Changing a minibinder against a ribbon-helix-helix protein

The starting design is a 72-residue minibinder that rests its first and third helices against its target, a ribbon-helix-helix domain-containing protein. All structures and binding effects here are computed, not measured.

Target sequence: MTANRKRSVTIRGHRTSFSVEDAFWTCLRQMARQRGISLSALIADIDKDRDESDNLSSRLRLAVLDWALAGRNGETDPFNSPDRTA

Starting design: PLTAAERLPPKTRRKMRRLVKEAARALDKRDRKALRRARRRFEENRREAKGTGIEAMIELIDAALEEIKAEQ

A model of the two together, with the target as the first chain:
């Protein structure tokens, strides 16, 4: 059994599967919480980007790594937009 | 406003983006050696990327390395 666990979410009636490590799963949940949206909604946003990526798992890992590098869980950047529209 | 990573010099930004892609590919292939190699390259760039979330990202890579190691 791999630590890269297969996970499923339902996005507007479509069952979407992907595999990510527990640490990445935890980050995805934090990202969704920071944006005030459901985990399914966050994943839908990432998935709708029609990049050249081969699969959803890779897109999710890239999104998490980019988010971490950006310092969104540190002091270098605020969590989200100001209280007015961006 | 721009994140700390977006404020990096263009050359450094391209290098970090390339390393992020390397790490993601290593994870997708479950390739511990490649992931350790990517981690080392992030470590070598720690000073250039000071002020970004590079420390948190390295910790995330380390957690993933432990998960892959445990399954082997």
């Amino acid at each position: 059994m791999t630590a890269n666990r297969k996970r499923s979410v339902t996005i507007r009636g479509h069952r979407t599967s992907f595999s990510v490590e527990d640490a990445f799963w935890t980050c995805l949940r934090q990202m969704a919480r920071q944006r005030g949206i459901s985990l399914s909604a966050l994943i839908a946003d990432i998935d709708k980007d029609r990049d050249e990526s081969d699969n959803l798992s890779s897109r999710l890992r890239l999104a998490v790594l980019d988010w971490a590098l950006a310092g969104r869980n540190g002091e270098t950047d605020p969590f989200n937009s100001p209280d007015r529209t961006a | 406003p721009l994140t700390a990573a977006e404020r990096l010099p263009p050359k450094t930004r391209r290098k970090m983006r390339r390393l992020v892609k390397e790490a993601a590919r290593a994870l997708d292939k479950r390739d511990r050696k490649a992931l350790r190699r990517a981690r080392r390259r992030f470590e070598e760039n720690r000073r250039e990327a000071k002020g970004t979330g590079i420390e948190a990202m390295i910790e995330l890579i380390d957690a993933a390395l432990e998960e892959i190691k445990a399954e082997q």

On the binder's helix 1, Met16, Val20, Ala24 and Leu27 meet target Leu69, Leu65, Leu62 and Phe24, respectively. On helix 3, Met57 covers target Ala68 and Leu69, while Leu60 lies against target Ala23, Phe24 and Cys27. Salt bridges and hydrogen bonds border these nonpolar contacts. Every change is made to the parent sequence, meaning the best binder so far.

1. Q: Asp28 forms a salt bridge with target Arg61, and Leu60 touches target Ala23, Phe24 and Cys27. Would a variant with Asp28Tyr and Leu60Pro be preferred over the parent sequence? A: No, the parent is predicted to bind far better. The variant cannot be placed reliably. Proline probably disrupts helix 3, and tyrosine removes a paired charge, but their effects cannot be separated.

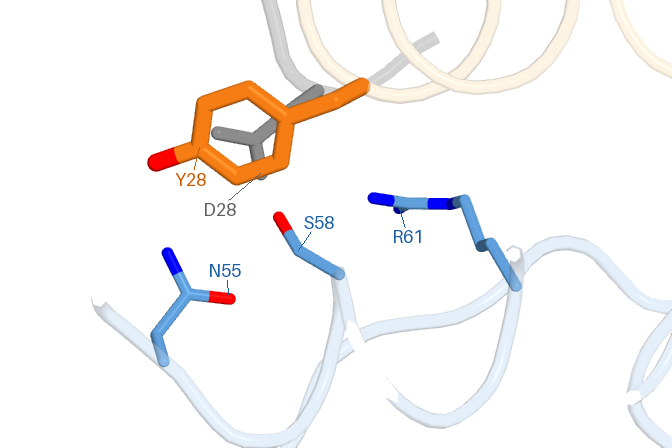
Asp28Tyr overlaid on the parent's pose, with the old side chain gray, the new one orange, and target Asn55, Ser58 and Arg61 blue. Here and below, any dashes link polar atoms that lie close in one sampled model; the discussion ignores those that don't recur across predictions.

2. Q: Ala4, in the binder's opening loop, grazes target Ala70. Is Ala4Phe an improvement or a regression? A: Neither; predicted binding is on par, and the parent stays. The ring reaches target Leu69 and Pro78, but contacts made from a possibly mobile loop may be worth little.

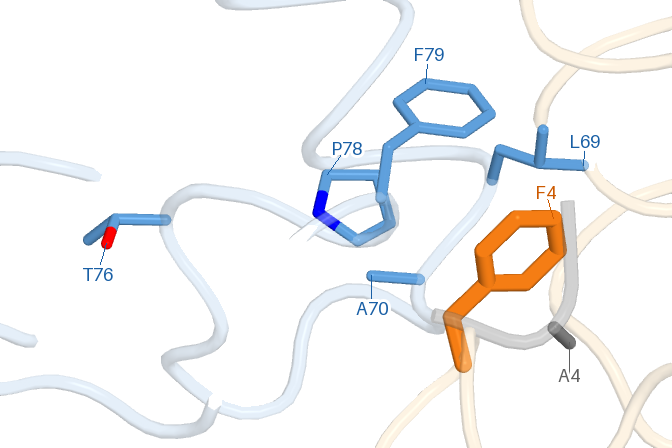
Ala4Phe near target Leu69, Ala70 and Pro78.

3. Q: Loop residue Thr52 leans on target Leu69, and Gly53, starting helix 3, shares a backbone hydrogen bond with it. Would Thr52Leu with Gly53Phe make a stronger or weaker binder? A: Much weaker, by prediction. No dependable binding arrangement emerges. A ring replacing glycine may prevent the backbones from approaching closely, though either change could be responsible.

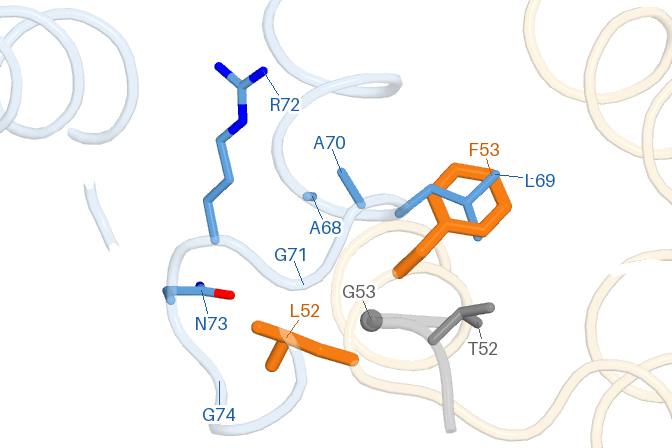
Thr52Leu and Gly53Phe overlaid on the parent's pose, beside target Ala68 through Gly74.

4. Q: Loop residue Ala5 touches target Leu69, and Leu27 touches target Phe24 and Arg61. Can Ala5Gln with Leu27Glu be regarded as beneficial? A: No, the pair is computed to be inconsequential and is not kept. Gln5 adds target Ala70. Glu27 retains its neighbors and forms a salt bridge with target Arg61, but repulsion from nearby target Glu21 may offset that.

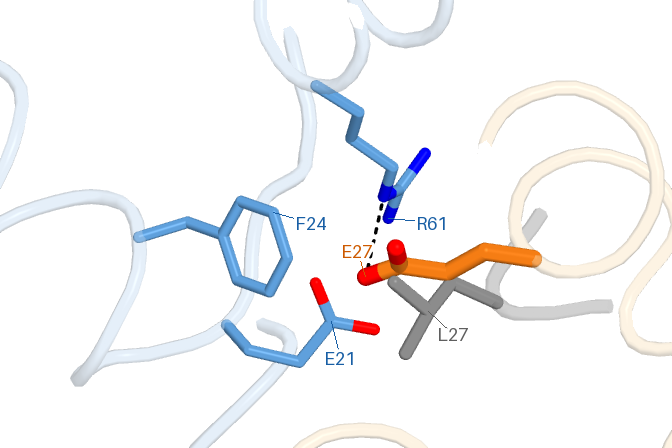
Leu27Glu among target Glu21, Phe24 and Arg61.

5. Q: Glu71, at the end of helix 3, just brushes target Asn4. What happens to predicted affinity with Glu71Tyr? A: It holds steady, so the parent remains. Tyrosine lies along target Met1, Thr2 and Ala3, while binder Arg30 loses its salt bridge to target Glu21. The gain and loss may cancel.

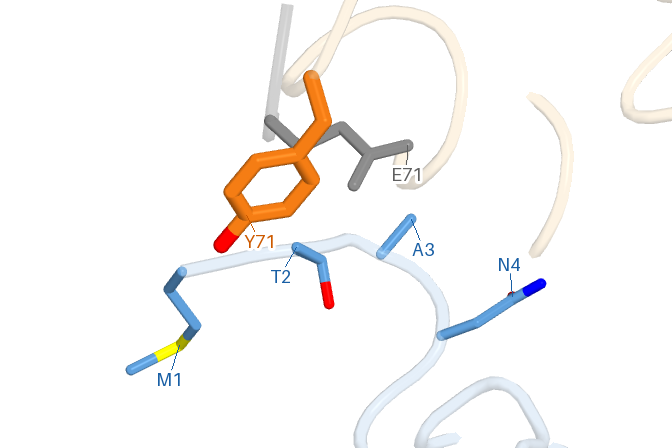
Glu71Tyr beside target Met1 through Asn4.

6. Q: Ala63 on helix 3 hardly reaches target Ala23. Would the Ala63Leu variant be preferred over the parent sequence? A: No; neither is predicted to bind better. Leucine makes the same marginal contact, so its extra bulk probably buries little surface.

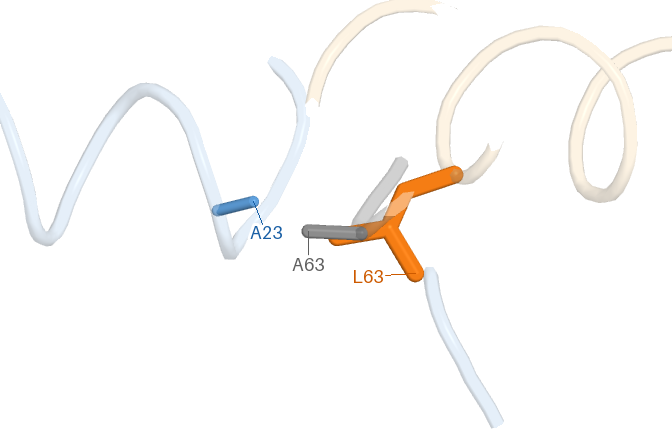
Ala63Leu near target Ala23.

7. Q: Ala4 skims target Ala70, and loop residue Arg30 pairs with target Glu21. Is Ala4Pro with Arg30Lys an improvement or a regression? A: Neither; modelled binding is similar, and the parent stands. Pro4 has no lasting contact, and Lys30 merely grazes target Asn4. Binder Met16 leaves target Leu69, but binder Ala5 and Arg17 pick up target Pro78 and Phe79, perhaps compensating.

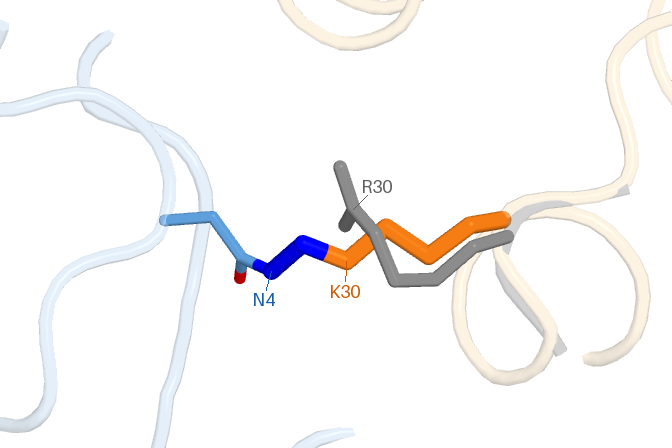
Arg30Lys near target Asn4, with the parent overlaid on the variant's pose.

8. Q: Loop residue Thr3 brushes target Ala70. Glu67 on helix 3 touches target Ala3 and Glu21 and hydrogen bonds to the target backbone at Asp22 and Ala23. Would Thr3Ser with Glu67Gln make a stronger or weaker binder? A: Stronger, by prediction, and both changes carry forward. Ser3 makes only glancing contacts. Gln67 keeps target Glu21 and the Asp22 bond, while binder Glu71 gains a hydrogen bond to the backbone of target Asn4. Removing a negative charge beside acidic residues plausibly helps, although neither change is tested alone.

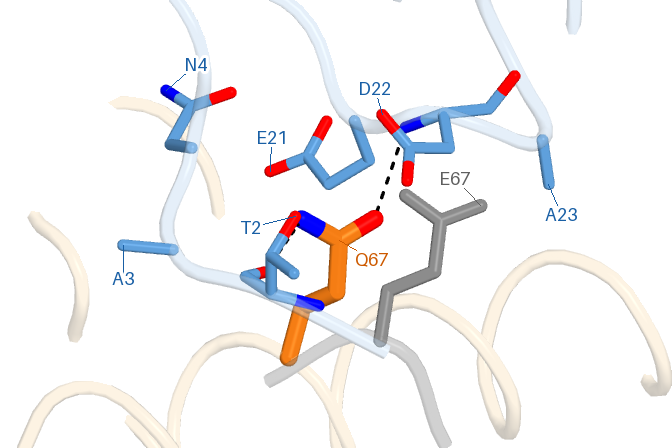
Glu67Gln beside target Ala3, Glu21, Asp22 and Ala23.

9. Q: Val20 on helix 1 now contacts target Leu62 and Leu65. Can Val20Lys be regarded as beneficial? A: Yes, it is predicted to help and joins the parent sequence. Lysine seems suited to this boundary between nonpolar and acidic surface: its carbon chain lies on target Leu65, while its charged tip pairs with target Asp66. Binder Leu27, Ala56 and Met57 also gain contacts.

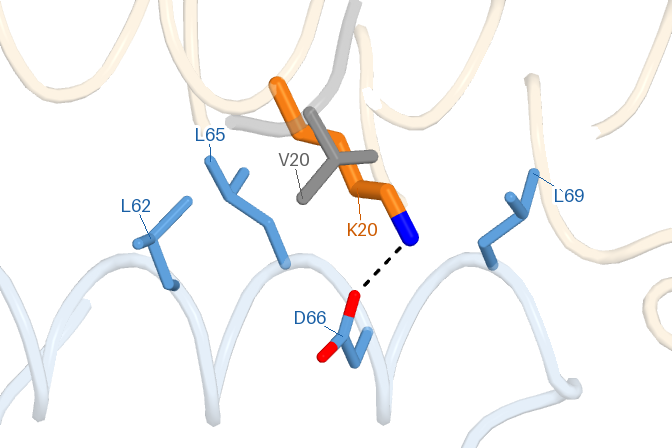
Val20Lys among target Leu62, Leu65 and Asp66.

10. Q: Ala24 on helix 1 touches target Leu62, and Ala56 on helix 3 touches target Arg72. How does predicted affinity respond to Ala24Val with Ala56Phe? A: It rises, and both changes are kept. Val24 spans target Ser58, Arg61 and Leu62, while Phe56 reaches target Cys27, Ala68 and Arg72. Fuller packing at either or both sites apparently outweighs the loss of binder Asp28's salt bridge to target Arg61.

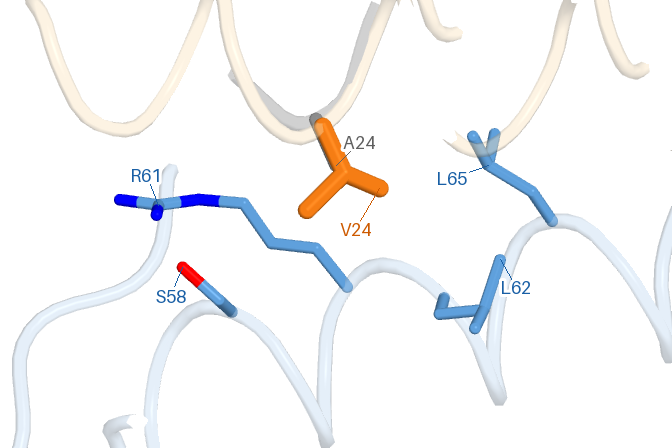
Ala24Val facing target Ser58, Arg61 and Leu62.

11. Q: Ala5 rests on target Leu69, and Phe56 on target Cys27, Ala68 and Arg72. Would a variant with Ala5Phe and Phe56Trp be preferred? A: No, the parent sequence is predicted to bind better. Phe5 still touches target Leu69. Trp56 leaves target Cys27 and Ala68 for the target loop, hydrogen bonding to Asp77, and binder Met16 and Met57 each lose contact area. Tryptophan may be too large for the original site, though Phe5 could contribute.

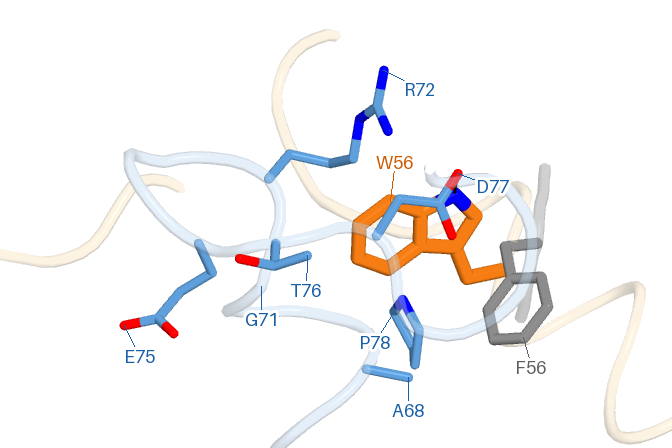
Phe56Trp near target Ala68, Arg72, Thr76 and Asp77.

12. Q: Leu60 on helix 3 sits against target Ala23 and Cys27. Is Leu60Ala an improvement or a regression? A: A large predicted regression. The variant has no trustworthy placement on the target. Since alanine suits helices, the likely cause is lost hydrophobic packing, which could also help explain the earlier proline variant.

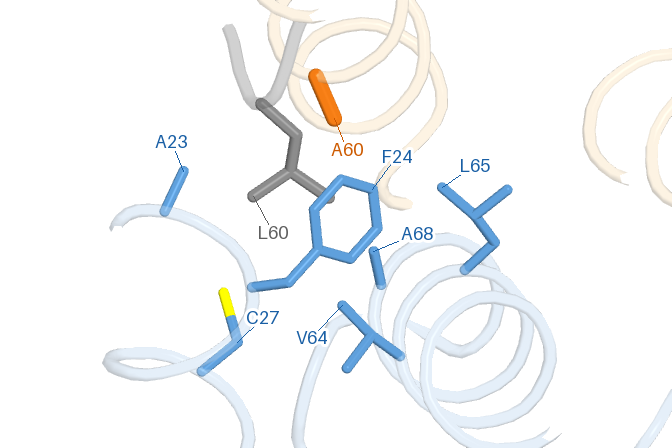
Leu60Ala with target Ala23, Phe24, Cys27 and Val64.

13. Q: Ala5 meets target Leu69. Would Ala5Pro make a stronger or weaker binder? A: Neither; computed binding is comparable, and alanine stays. Proline keeps target Leu69 and adds Ala70. A loop can probably accommodate its rigid backbone more easily than a helix can.

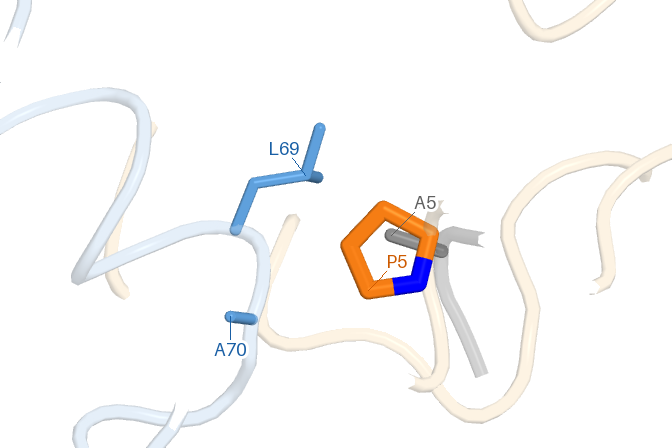
Ala5Pro beside target Leu69 and Ala70.

14. Q: Ala64 on helix 3 lightly touches target Glu21 and Phe24. Can Ala64Asn be regarded as beneficial? A: No, it is predicted to be highly detrimental. Asparagine presses against both residues, and binder Gln67 loses its hydrogen bond to target Asp22. A larger polar group may crowd this spot and become buried without a bonding partner.

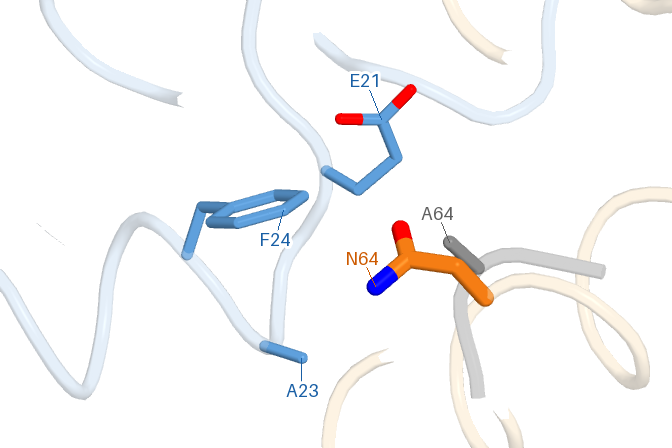
Ala64Asn facing target Glu21, Ala23 and Phe24.

15. Q: Binder Ala23 on helix 1 grazes target Leu65. Arg30 touches target Asn4 and pairs with target Glu21, close to the target's positive Arg61. What do Ala23Met and Arg30Gln do to predicted affinity? A: It falls. Met23 settles against target Leu65, and Gln30 trades the salt bridge for a hydrogen bond. Earlier variants lose that bridge without a net penalty, so the contacts do not clearly explain this drop.

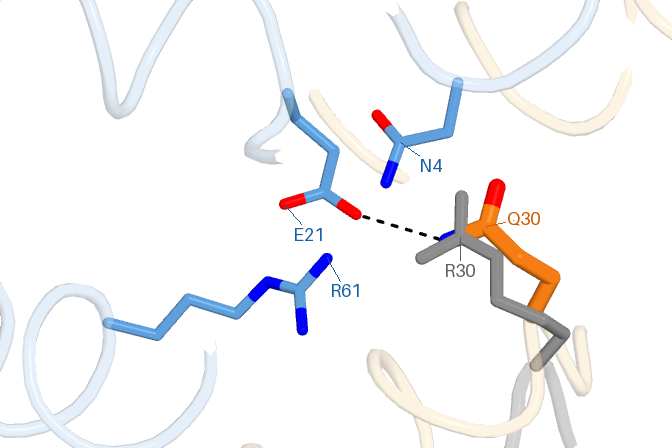
Arg30Gln near target Asn4, Glu21 and Arg61.

16. Q: With Ala5 against target Leu69, would the Ala5Val variant be preferred over the parent sequence? A: No; neither is expected to bind better. Valine adds target Ala70, as glutamine and proline do, suggesting that this peripheral contact contributes little.

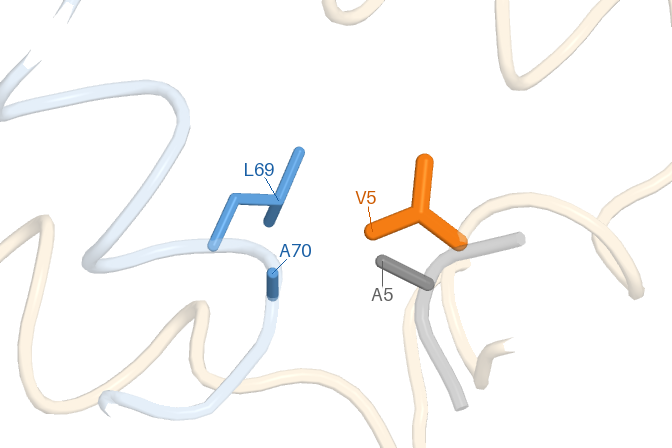
Ala5Val beside target Leu69 and Ala70.

17. Q: Thr52 touches target Leu69, and Phe56 touches target Cys27, Ala68 and Arg72. Is Thr52Pro with Phe56Ala an improvement or a regression? A: A predicted regression. Pro52 holds no stable contact, and Ala56 falls short of target Cys27. Target Leu69 also loses binder Met16 and the hydrogen bond with binder Gly53. A reshaped loop, the missing ring or both may be responsible.

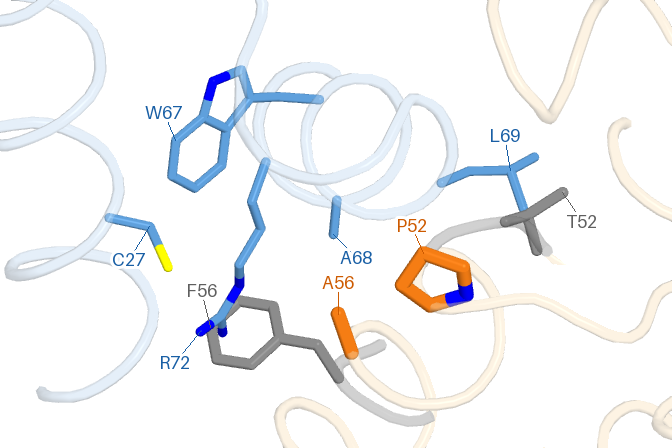
Thr52Pro and Phe56Ala near target Cys27, Ala68, Leu69 and Arg72.

The best design overall is variant 10, which carries Thr3Ser, Val20Lys, Ala24Val, Ala56Phe and Glu67Gln. It is predicted to bind far better than the start, with a confidently modelled interface.

Final design: PLSAAERLPPKTRRKMRRLKKEAVRALDKRDRKALRRARRRFEENRREAKGTGIEFMIELIDAALEQIKAEQ

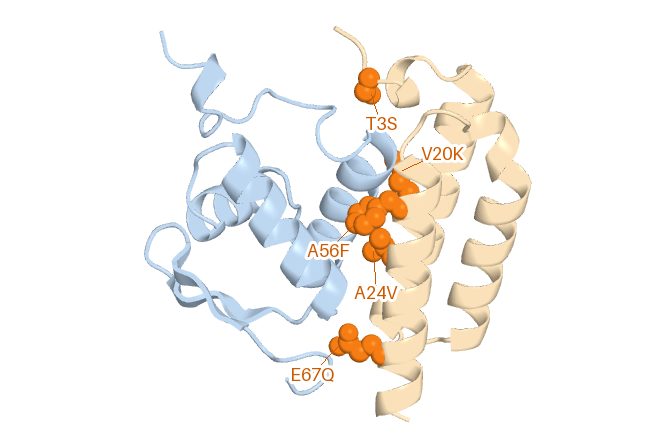
The final complex, with the target pale blue, the binder pale orange and side chains that differ from the start as orange spheres.

What does this target want from a binder? The predictions favor a hydrophobic center: binder Leu60 against target Ala23 and Cys27, with binder Met16 and Met57 around target Leu69. Valine at binder position 24 and phenylalanine at 56, favored as a pair, extend that packing. At the acidic edges, the predictions favor lysine at 20 to meet target Asp66, and probably neutral glutamine at 67 beside target Glu21 and Asp22, though that change comes together with Ser3.

They also favor keeping alanine at binder position 64 and preserving Thr52 and Gly53, where the backbones meet. The clearest changes to avoid are shrinking Leu60 and putting asparagine at 64. Proline at 60, tryptophan or alanine at 56, and Met23 with Gln30 are suspect, though each appears only in a double change. Extra bulk at binder positions 4, 5, 63 and 71 brings no predicted gain, even where it adds contacts.